A methionine juts from a helix of our target, a nucleotidyltransferase domain-containing protein from Bacteroidales, offering a greasy foothold on a surface rich in acidic side chains.

The target sequence: MSTGLSELHVNILKTLCRHYPEIESIVLFCSRAKGCAKQGSDIDIAIKGAHVSLDTIMHLCSELEESTLPFFVDVLHYDTIKNHALQEHIGNVGITL

The starting design, an 86-residue minibinder: GVVDRIVEAFKEVLEEYLKKGELSKDRDELREFIRKKIIALFDEKPERLAMLAYKFLYLYIYTVSFDNIEEFIEKMRKRLEEFEKR

Backbone model:
Amino acid sequence: MSTGLSELHVNILKTLCRHYPEIESIVLFCSRAKGCAKQGSDIDIAIKGAHVSLDTIMHLCSELEESTLPFFVDVLHYDTIKNHALQEHIGNVGITL
Amino acid sequence: GVVDRIVEAFKEVLEEYLKKGELSKDRDELREFIRKKIIALFDEKPERLAMLAYKFLYLYIYTVSFDNIEEFIEKMRKRLEEFEKR
């Protein structure tokens, strides 16, 4: 299944996340992973990493708002998702970038 | 200032979310509900600060434990203040 993201946009995401070595992987899930993306839709990513702190994710969110990406990126920390159904969904249908 | 208004809007949206038991809503609908509520509270065009606060609320709802709300709000306020100064 195509992510619906250009190679350039995927590379921007990866570059921003690589600023934080504790981030082990990036999983795209929501609309893009389900193939139901709409025009101008936000994308959702789940960051994996047992040592990823809240501070790390907040810094990443700030960098995403300052970036040249033409869409909004919502960020979750996979390892600490409290909703079991959501965590399972991401694990089942998410696309690791 | 603006950060204080954003923090108050964050608390209002969170209270409404908790009252309604929004865990049963479709995620895309919940996201749009939150975005509209944050934007509407400011009676102005969306700002990068409001969008950043929206990301933090989304993060809080799904990943941060209930026990850490005061710490989360303090960290969020500091991050918003730093972002505003840029």
């Amino acid at each position: 299944m195509s992510t619906g993201l250009s190679e350039l946009h995927v590379n921007i995401l990866k570059t921003l996340c690589r600023h934080y070595p504790e981030i082990e992987s990036i999983v795209l899930f929501c609309s893009r992973a389900k193939g139901c993306a709409k025009q101008g839709s936000d994308i959702d990513i789940a960051i994996k990493g047992a040592h990823v702190s809240l501070d790390t994710i907040m810094h990443l969110c700030s960098e995403l708002e300052e970036s040249t990406l033409p869409f909004f990126v919502d960020v979750l920390h996979y390892d600490t998702i409290k909703n079991h159904a959501l965590q399972e969904h991401i694990g089942n249908v998410g696309i690791t970038l | 200032g603006v950060v204080d208004r954003i923090v108050e809007a964050f608390k209002e949206v969170l209270e409404e979310y908790l009252k309604k038991g929004e865990l049963s809503k479709d995620r895309d609908e919940l996201r749009e509900f939150i975005r509209k509520k944050i934007i509407a509270l400011f009676d102005e065009k969306p700002e990068r600060l409001a969008m950043l606060a929206y990301k933090f609320l989304y993060l809080y709802i799904y990943t941060v434990s209930f026990d850490n709300i005061e710490e989360f709000i303090e960290k969020m306020r500091k991050r918003l203040e730093e972002f505003e100064k840029r």

That methionine is the target's Met58, and the binder's third and fourth helices rest against it. The third helix also crosses the target strand carrying Asp74 and Leu76, while the second points arginines at the target's Asp42, Asp44 and Asp74. Every structure and binding outcome here comes from computation rather than measurement. Each candidate is built on the best design so far and compared with it.

## Candidate 1: R48Q/Y54F/K55E

Is R48Q/Y54F/K55E a gain, a loss or neutral for binding? A predicted loss, so it is dropped. The binder's Lys55 forms a salt bridge with target Glu65 and a hydrogen bond to the backbone of target Val73. Glutamate loses both and puts negative charge near target Asp74, a likely cost. Binder Phe54 also gives up tyrosine's hydrogen bond to that aspartate, while binder Gln48 keeps its bond to the target backbone.

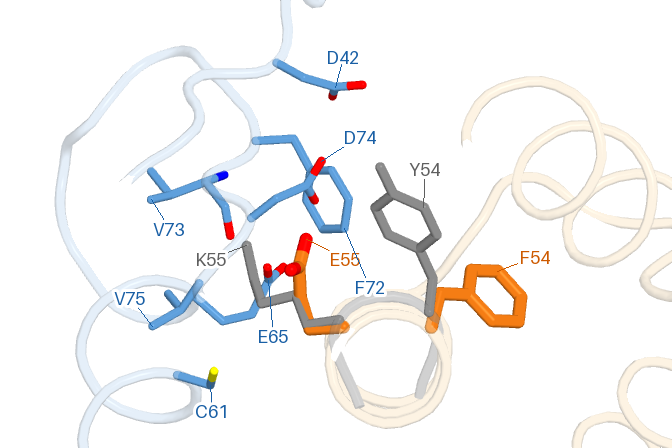
K55E and Y54F near target Glu65, Val73 and Asp74, with old side chains gray, new ones orange and target residues blue. Throughout, dashed lines are the polar contacts of just the one model drawn; the discussion ignores those that don't recur across predictions.

## Candidate 2: T63Q

What's the verdict on T63Q? Neutral in the prediction, and not kept. Threonine leans on target Thr80, whereas the longer glutamine hydrogen-bonds to it and to the backbone of target His77. Binder Ile61 loses its backbone bond to target Lys82, though, which may offset the benefit.

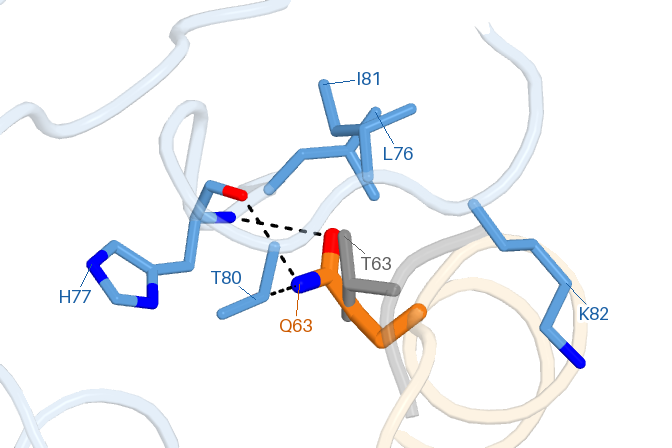
T63Q beside target His77, Thr80, Ile81 and Lys82.

## Candidate 3: I39Q

What does I39Q do to binding? It strengthens predicted binding and is carried forward. Neither isoleucine nor glutamine at this second-helix position makes lasting contact with the target. Elsewhere, binder Arg31 adds a salt bridge to target Asp42, and binder Arg27 trades target Leu86 for Ser31. The effect is presumably indirect, and the contacts leave its cause open.

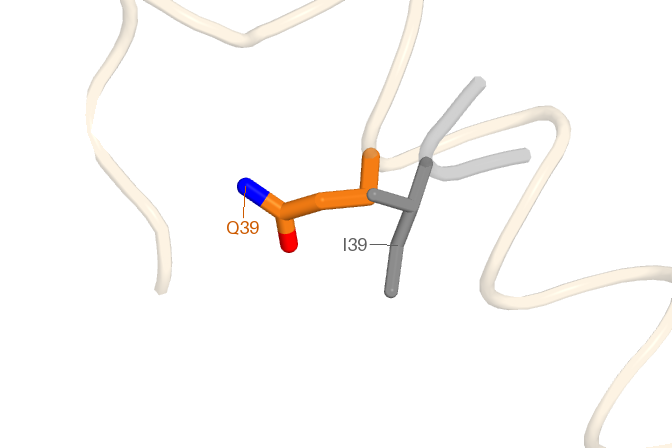
I39Q on the binder, with no target residue close enough to draw.

## Candidate 4: K75L

Does the K75L variant hold onto the target as well as before? Yes, about as well in the model, so nothing is adopted. On the fourth helix, leucine gives up lysine's salt bridge to target Asp55 but still covers target Leu54 and Met58. Hydrocarbon contact seems sufficient here.

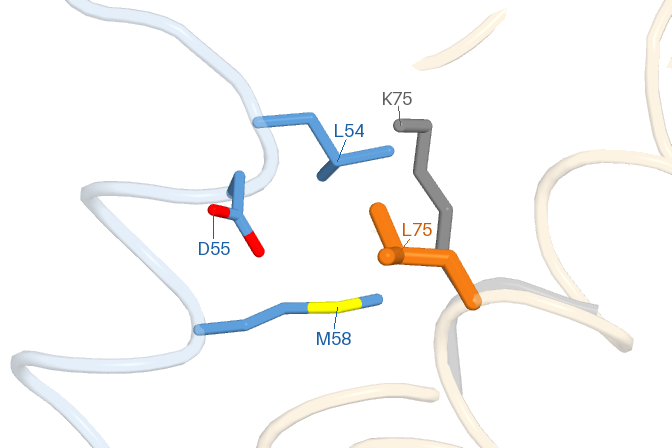
K75L against target Leu54, Asp55 and Met58.

## Candidate 5: D26Y/M51D/Y60N

Should D26Y/M51D/Y60N count as a gain, a loss or neutral? A large predicted loss, and it is discarded. The binder can no longer be placed reliably. Aspartate replaces the binder methionine lying against target Phe72 and could be repelled by target Glu65. Binder positions 26 and 60 have little target contact to lose, but their mutations may contribute too.

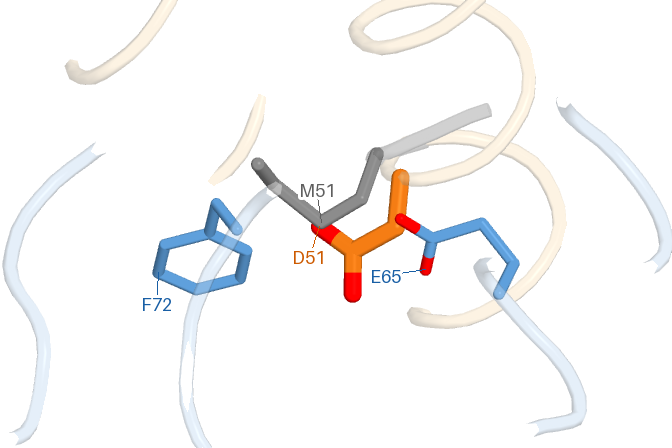
M51D laid onto the earlier design's pose, near target Glu65 and Phe72.

## Candidate 6: M51N

And the verdict on M51N? Computed to be neutral, so methionine stays. Asparagine still touches target Phe72 and adds a hydrogen bond to target Glu65, while binder Tyr54 loses its bond to target Asp74. Since an uncharged polar group is tolerated, any harm from aspartate here probably comes from its charge.

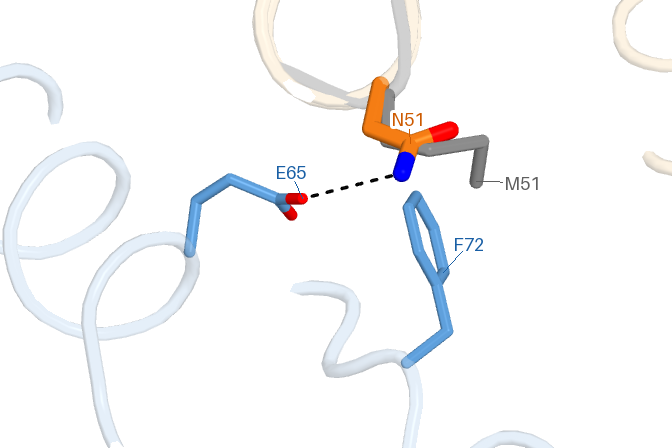
M51N next to target Glu65 and Phe72.

## Candidate 7: R31K

How does R31K affect binding? Predicted binding holds steady, and arginine remains. Lysine keeps the salt bridges to target Asp44 and Asp74 but lets go of target Ser31 and Asp42, which arginine's broader head also reaches. A positive charge by the first pair appears to be enough.

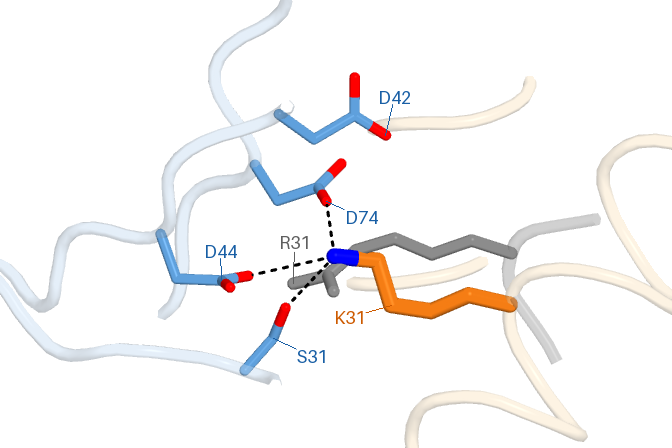
R31K among target Ser31, Asp42, Asp44 and Asp74.

## Candidate 8: R31D/L52F/Y62K/F72Y

Does R31D/L52F/Y62K/F72Y grip the target as well as before? No, it is predicted to hold far less well and is rejected. With no trustworthy bound arrangement, only the old contacts offer clues. R31D turns a negative charge toward the target's aspartate cluster, and Y62K removes a ring from target Leu76 and Leu86. L52F and F72Y enlarge side chains already resting on the Met58 helix of the target. None can be blamed alone.

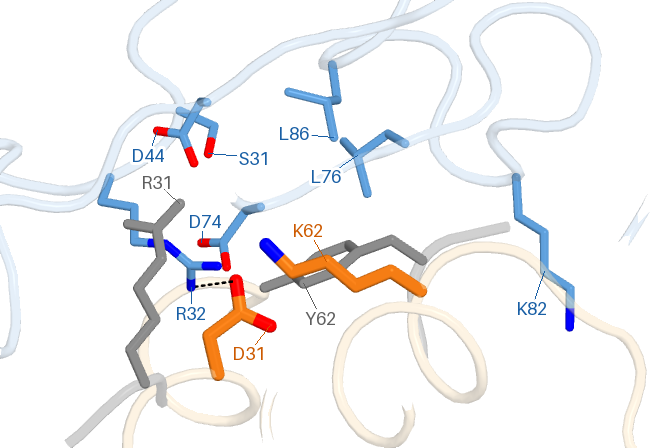
Y62K and R31D with target Asp44, Asp74, Leu76 and Leu86.

## Candidate 9: D26E/D28S/Y54M/F56W

Gain, loss or neutral for D26E/D28S/Y54M/F56W? A large computed loss, so it is set aside. Binder Trp56 touches target Met58 and Cys61 as phenylalanine does, but its bulk may displace neighbors: binder Phe72 leaves target Met58, and binder Leu52 leaves target Ser62. D28S and Y54M also remove hydrogen bonds to target Ser31 and Asp74, respectively, so the cause is uncertain.

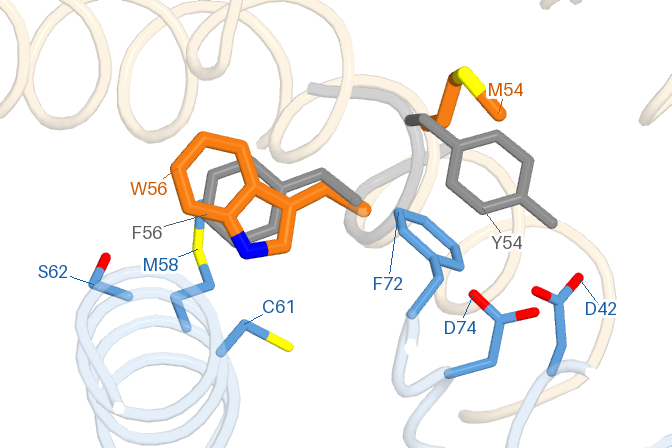
F56W and Y54M near target Met58, Cys61, Phe72 and Asp74.

## Candidate 10: M51F/L52A/M76R

What's the call on M51F/L52A/M76R? Strongly detrimental in the prediction, and not kept. No convincing complex emerges. Alanine is probably too short to replace binder Leu52 against target Cys61, Ser62 and Glu65. A rigid ring beside target Phe72, or a new charge near target Met58, could also hurt.

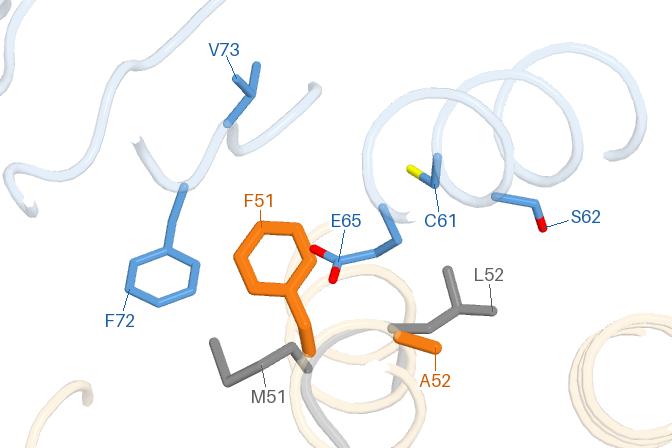
M51F and L52A laid onto the earlier design's pose, by target Cys61, Ser62, Glu65 and Phe72.

## Candidate 11: R48K/L52N/V64I/K75R

What does R48K/L52N/V64I/K75R do to binding? It greatly weakens predicted binding and is dropped. The model finds no dependable placement. L52N is the least conservative mutation, putting a polar amide where leucine fits against the target helix around Cys61. That makes it the natural suspect, though it is not tested alone.

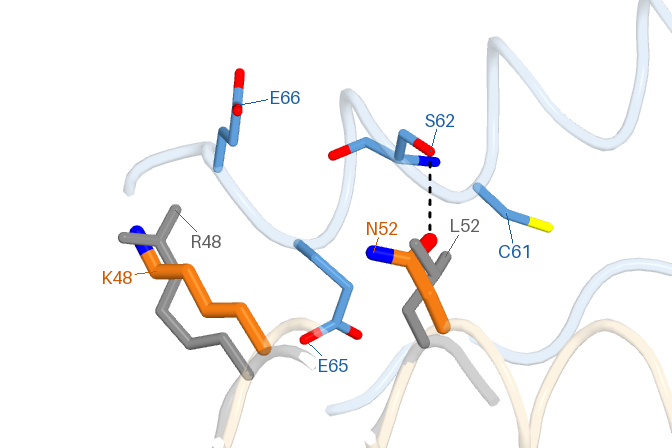
L52N and R48K beside target Cys61, Ser62, Glu65 and Glu66.

## Candidate 12: R79Y

Does the R79Y variant hold on as well as before? Yes, about equally by prediction, leaving the best design so far unchanged. Like arginine, tyrosine combines a flat surface with a polar tip. It keeps the fourth helix's contacts with target Met58 and His59 and adds a hydrogen bond to target Asp55, without evident reward.

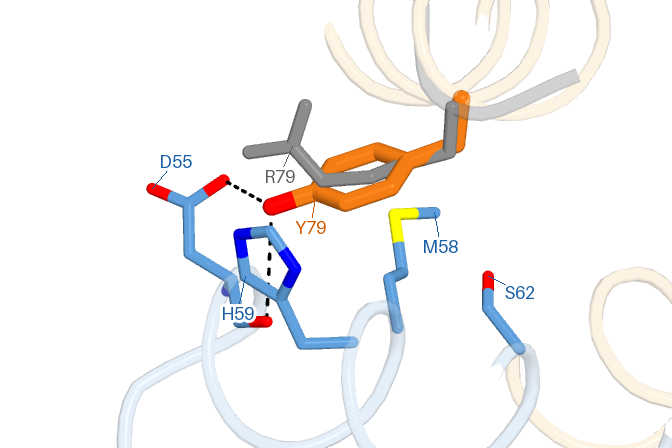
R79Y against target Asp55, Met58 and His59.

## Candidate 13: D28E/T63W/M76F

Is D28E/T63W/M76F a gain, a loss or neither? A heavy predicted loss, so it goes no further. The binder's position becomes uncertain. Its Thr63 now nestles among target Leu76, Thr80 and Ile81, where tryptophan may not fit. D28E alters a hydrogen-bond partner of target Ser31 and M76F adds a ring near target Met58, so either could share responsibility.

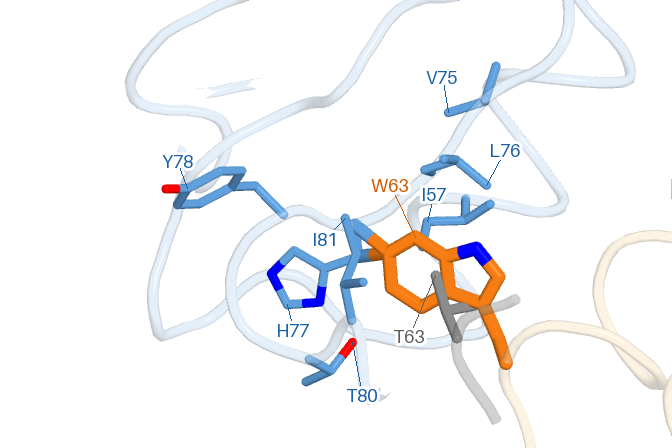
T63W among target Leu76, His77, Thr80 and Ile81.

## Candidate 14: Y54M/Y62M/T63Q/R79Y

What's the verdict on Y54M/Y62M/T63Q/R79Y? Beneficial in the model, and all four mutations carry forward. Binder Met54 swaps tyrosine's hydrogen bond to target Asp74 for nonpolar contact with target Phe72. Binder Met62 stays on target Leu76 but releases target Leu86 and Lys82. Binder Gln63 hydrogen-bonds to target Thr80 and the His77 backbone, and binder Tyr79 to target Asp55.

T63Q and R79Y are each neutral alone, so the gain may come from the methionines or from the combination. Y54M also appears in candidate 9, a reminder that a poor group need not condemn every member.

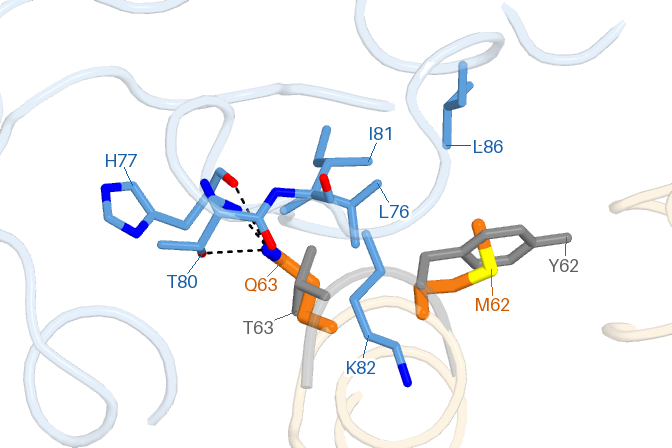
T63Q and Y62M near target Leu76, His77, Thr80 and Leu86.

## Candidate 15: V2I/E44N/V64G

What happens to binding with V2I/E44N/V64G? It is predicted to strengthen, making this the best design so far. Binder positions 2 and 44 have no persistent target contact, and position 64 only grazes target Lys82. Nearby, binder Gln63 and Ser65 gain hydrogen bonds to the target backbone at Lys82 and Thr80, respectively. Glycine's flexibility may let this loop settle, although its effect is not isolated.

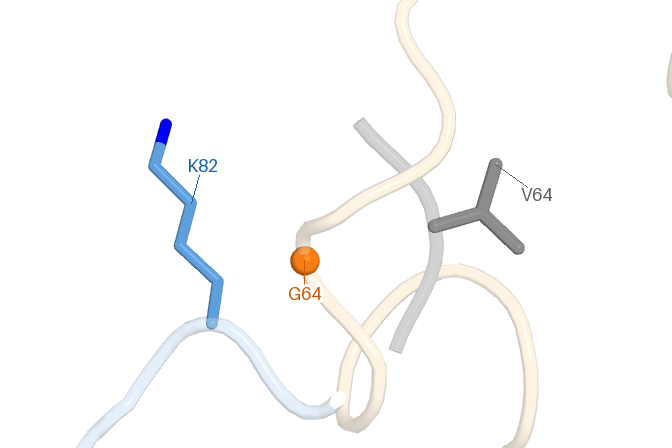
V64G near target Lys82, with the old binder laid onto the new pose.

## Candidate 16: Y58H/L59G/F66Y/K75F

Does Y58H/L59G/F66Y/K75F hold the target as well as before? No, it is expected to hold less well and is rejected. Glycine strips away binder Leu59's contact with target Ile57 and Leu76, plausibly leaving a hydrophobic gap. Binder His58 also falls short of target Leu76 and Asp44, binder Tyr66 leaves target Leu54, and binder Phe75 cannot form a salt bridge with target Asp55.

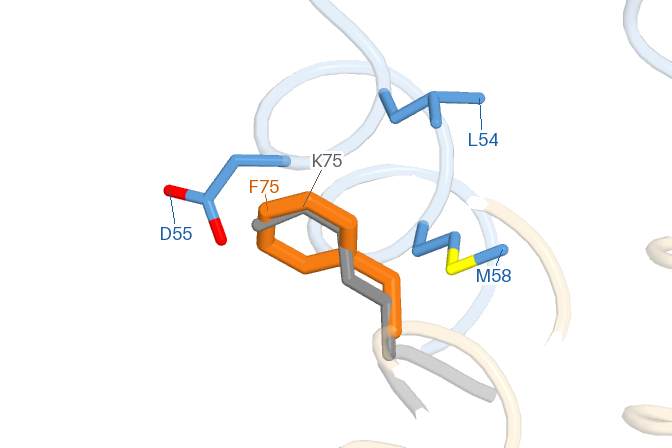
K75F beside target Leu54, Asp55 and Met58.

## Candidate 17: R31K/Y58N/K75L

Is R31K/Y58N/K75L a gain, a loss or neutral? Neutral by prediction, and not adopted. Binder Lys31 still pairs with target Asp44 and Asp74, and binder Leu75 still covers target Leu54 and Met58. Binder Asn58, like histidine before it, hydrogen-bonds to target Asp74 while losing target Asp44 and Leu76. That tolerance suggests L59G or F66Y as the likelier problem in candidate 16.

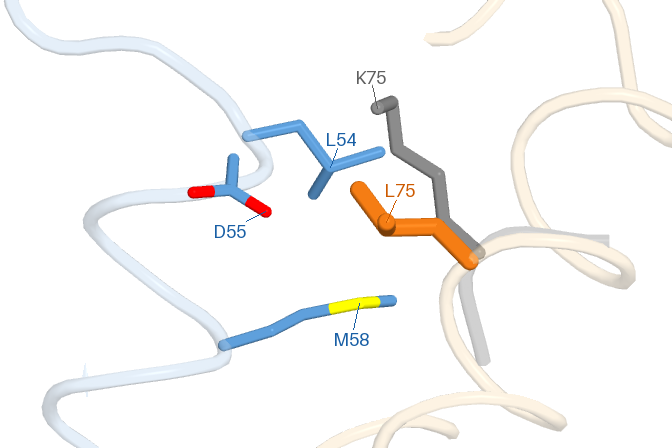
K75L alongside target Leu54, Asp55 and Met58.

## What this target wants

The overall best is candidate 15, carrying V2I/I39Q/E44N/Y54M/Y62M/T63Q/V64G/R79Y. It is predicted to bind far better than the starting design, with a confidently modelled interface.

Its sequence: GIVDRIVEAFKEVLEEYLKKGELSKDRDELREFIRKKIQALFDNKPERLAMLAMKFLYLYIMQGSFDNIEEFIEKMRKYLEEFEKR

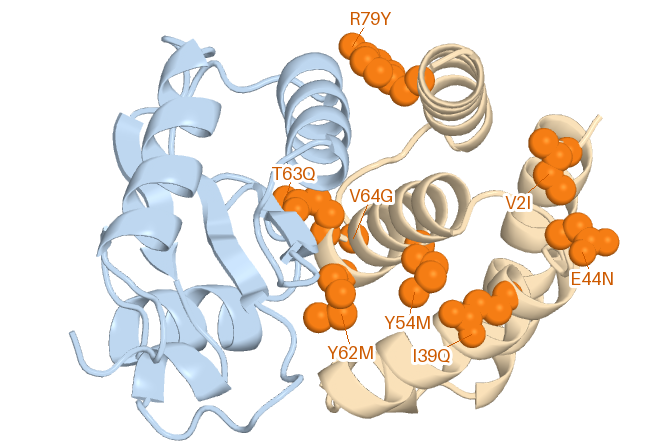
The final complex, with the target pale blue, the binder pale orange and side chains that differ from the start as orange spheres.

The predictions favor positive charge facing the target's acids. Binder Arg27, Arg31 and Arg35 meet the target's Asp42, Asp44 and Asp74 cluster, with lysine acceptable at 31. Binder Lys55 and Arg86 pair with target Glu65 and Glu66.

They also favor well-fitted nonpolar side chains: binder Leu52, Phe56, Leu59 and Phe72 along the target's Met58 helix, and methionines at binder positions 54 and 62 against target Phe72 and Leu76. At the rim, the preferred combination has binder Gln63 and Ser65 bonding to the target backbone, with glycine between them. Binder positions 51, 58, 75 and 79 are more forgiving, accepting asparagine, asparagine, leucine and tyrosine, respectively.

The predictions argue against acids at binder positions 31, 51 and 55, tryptophan at 56 or 63, and replacing the leucines at 52 and 59. Each of those warnings is inferred from mutations made in groups, but together they suggest keeping the binder's acids away from the target's and preserving the size of its packed side chains.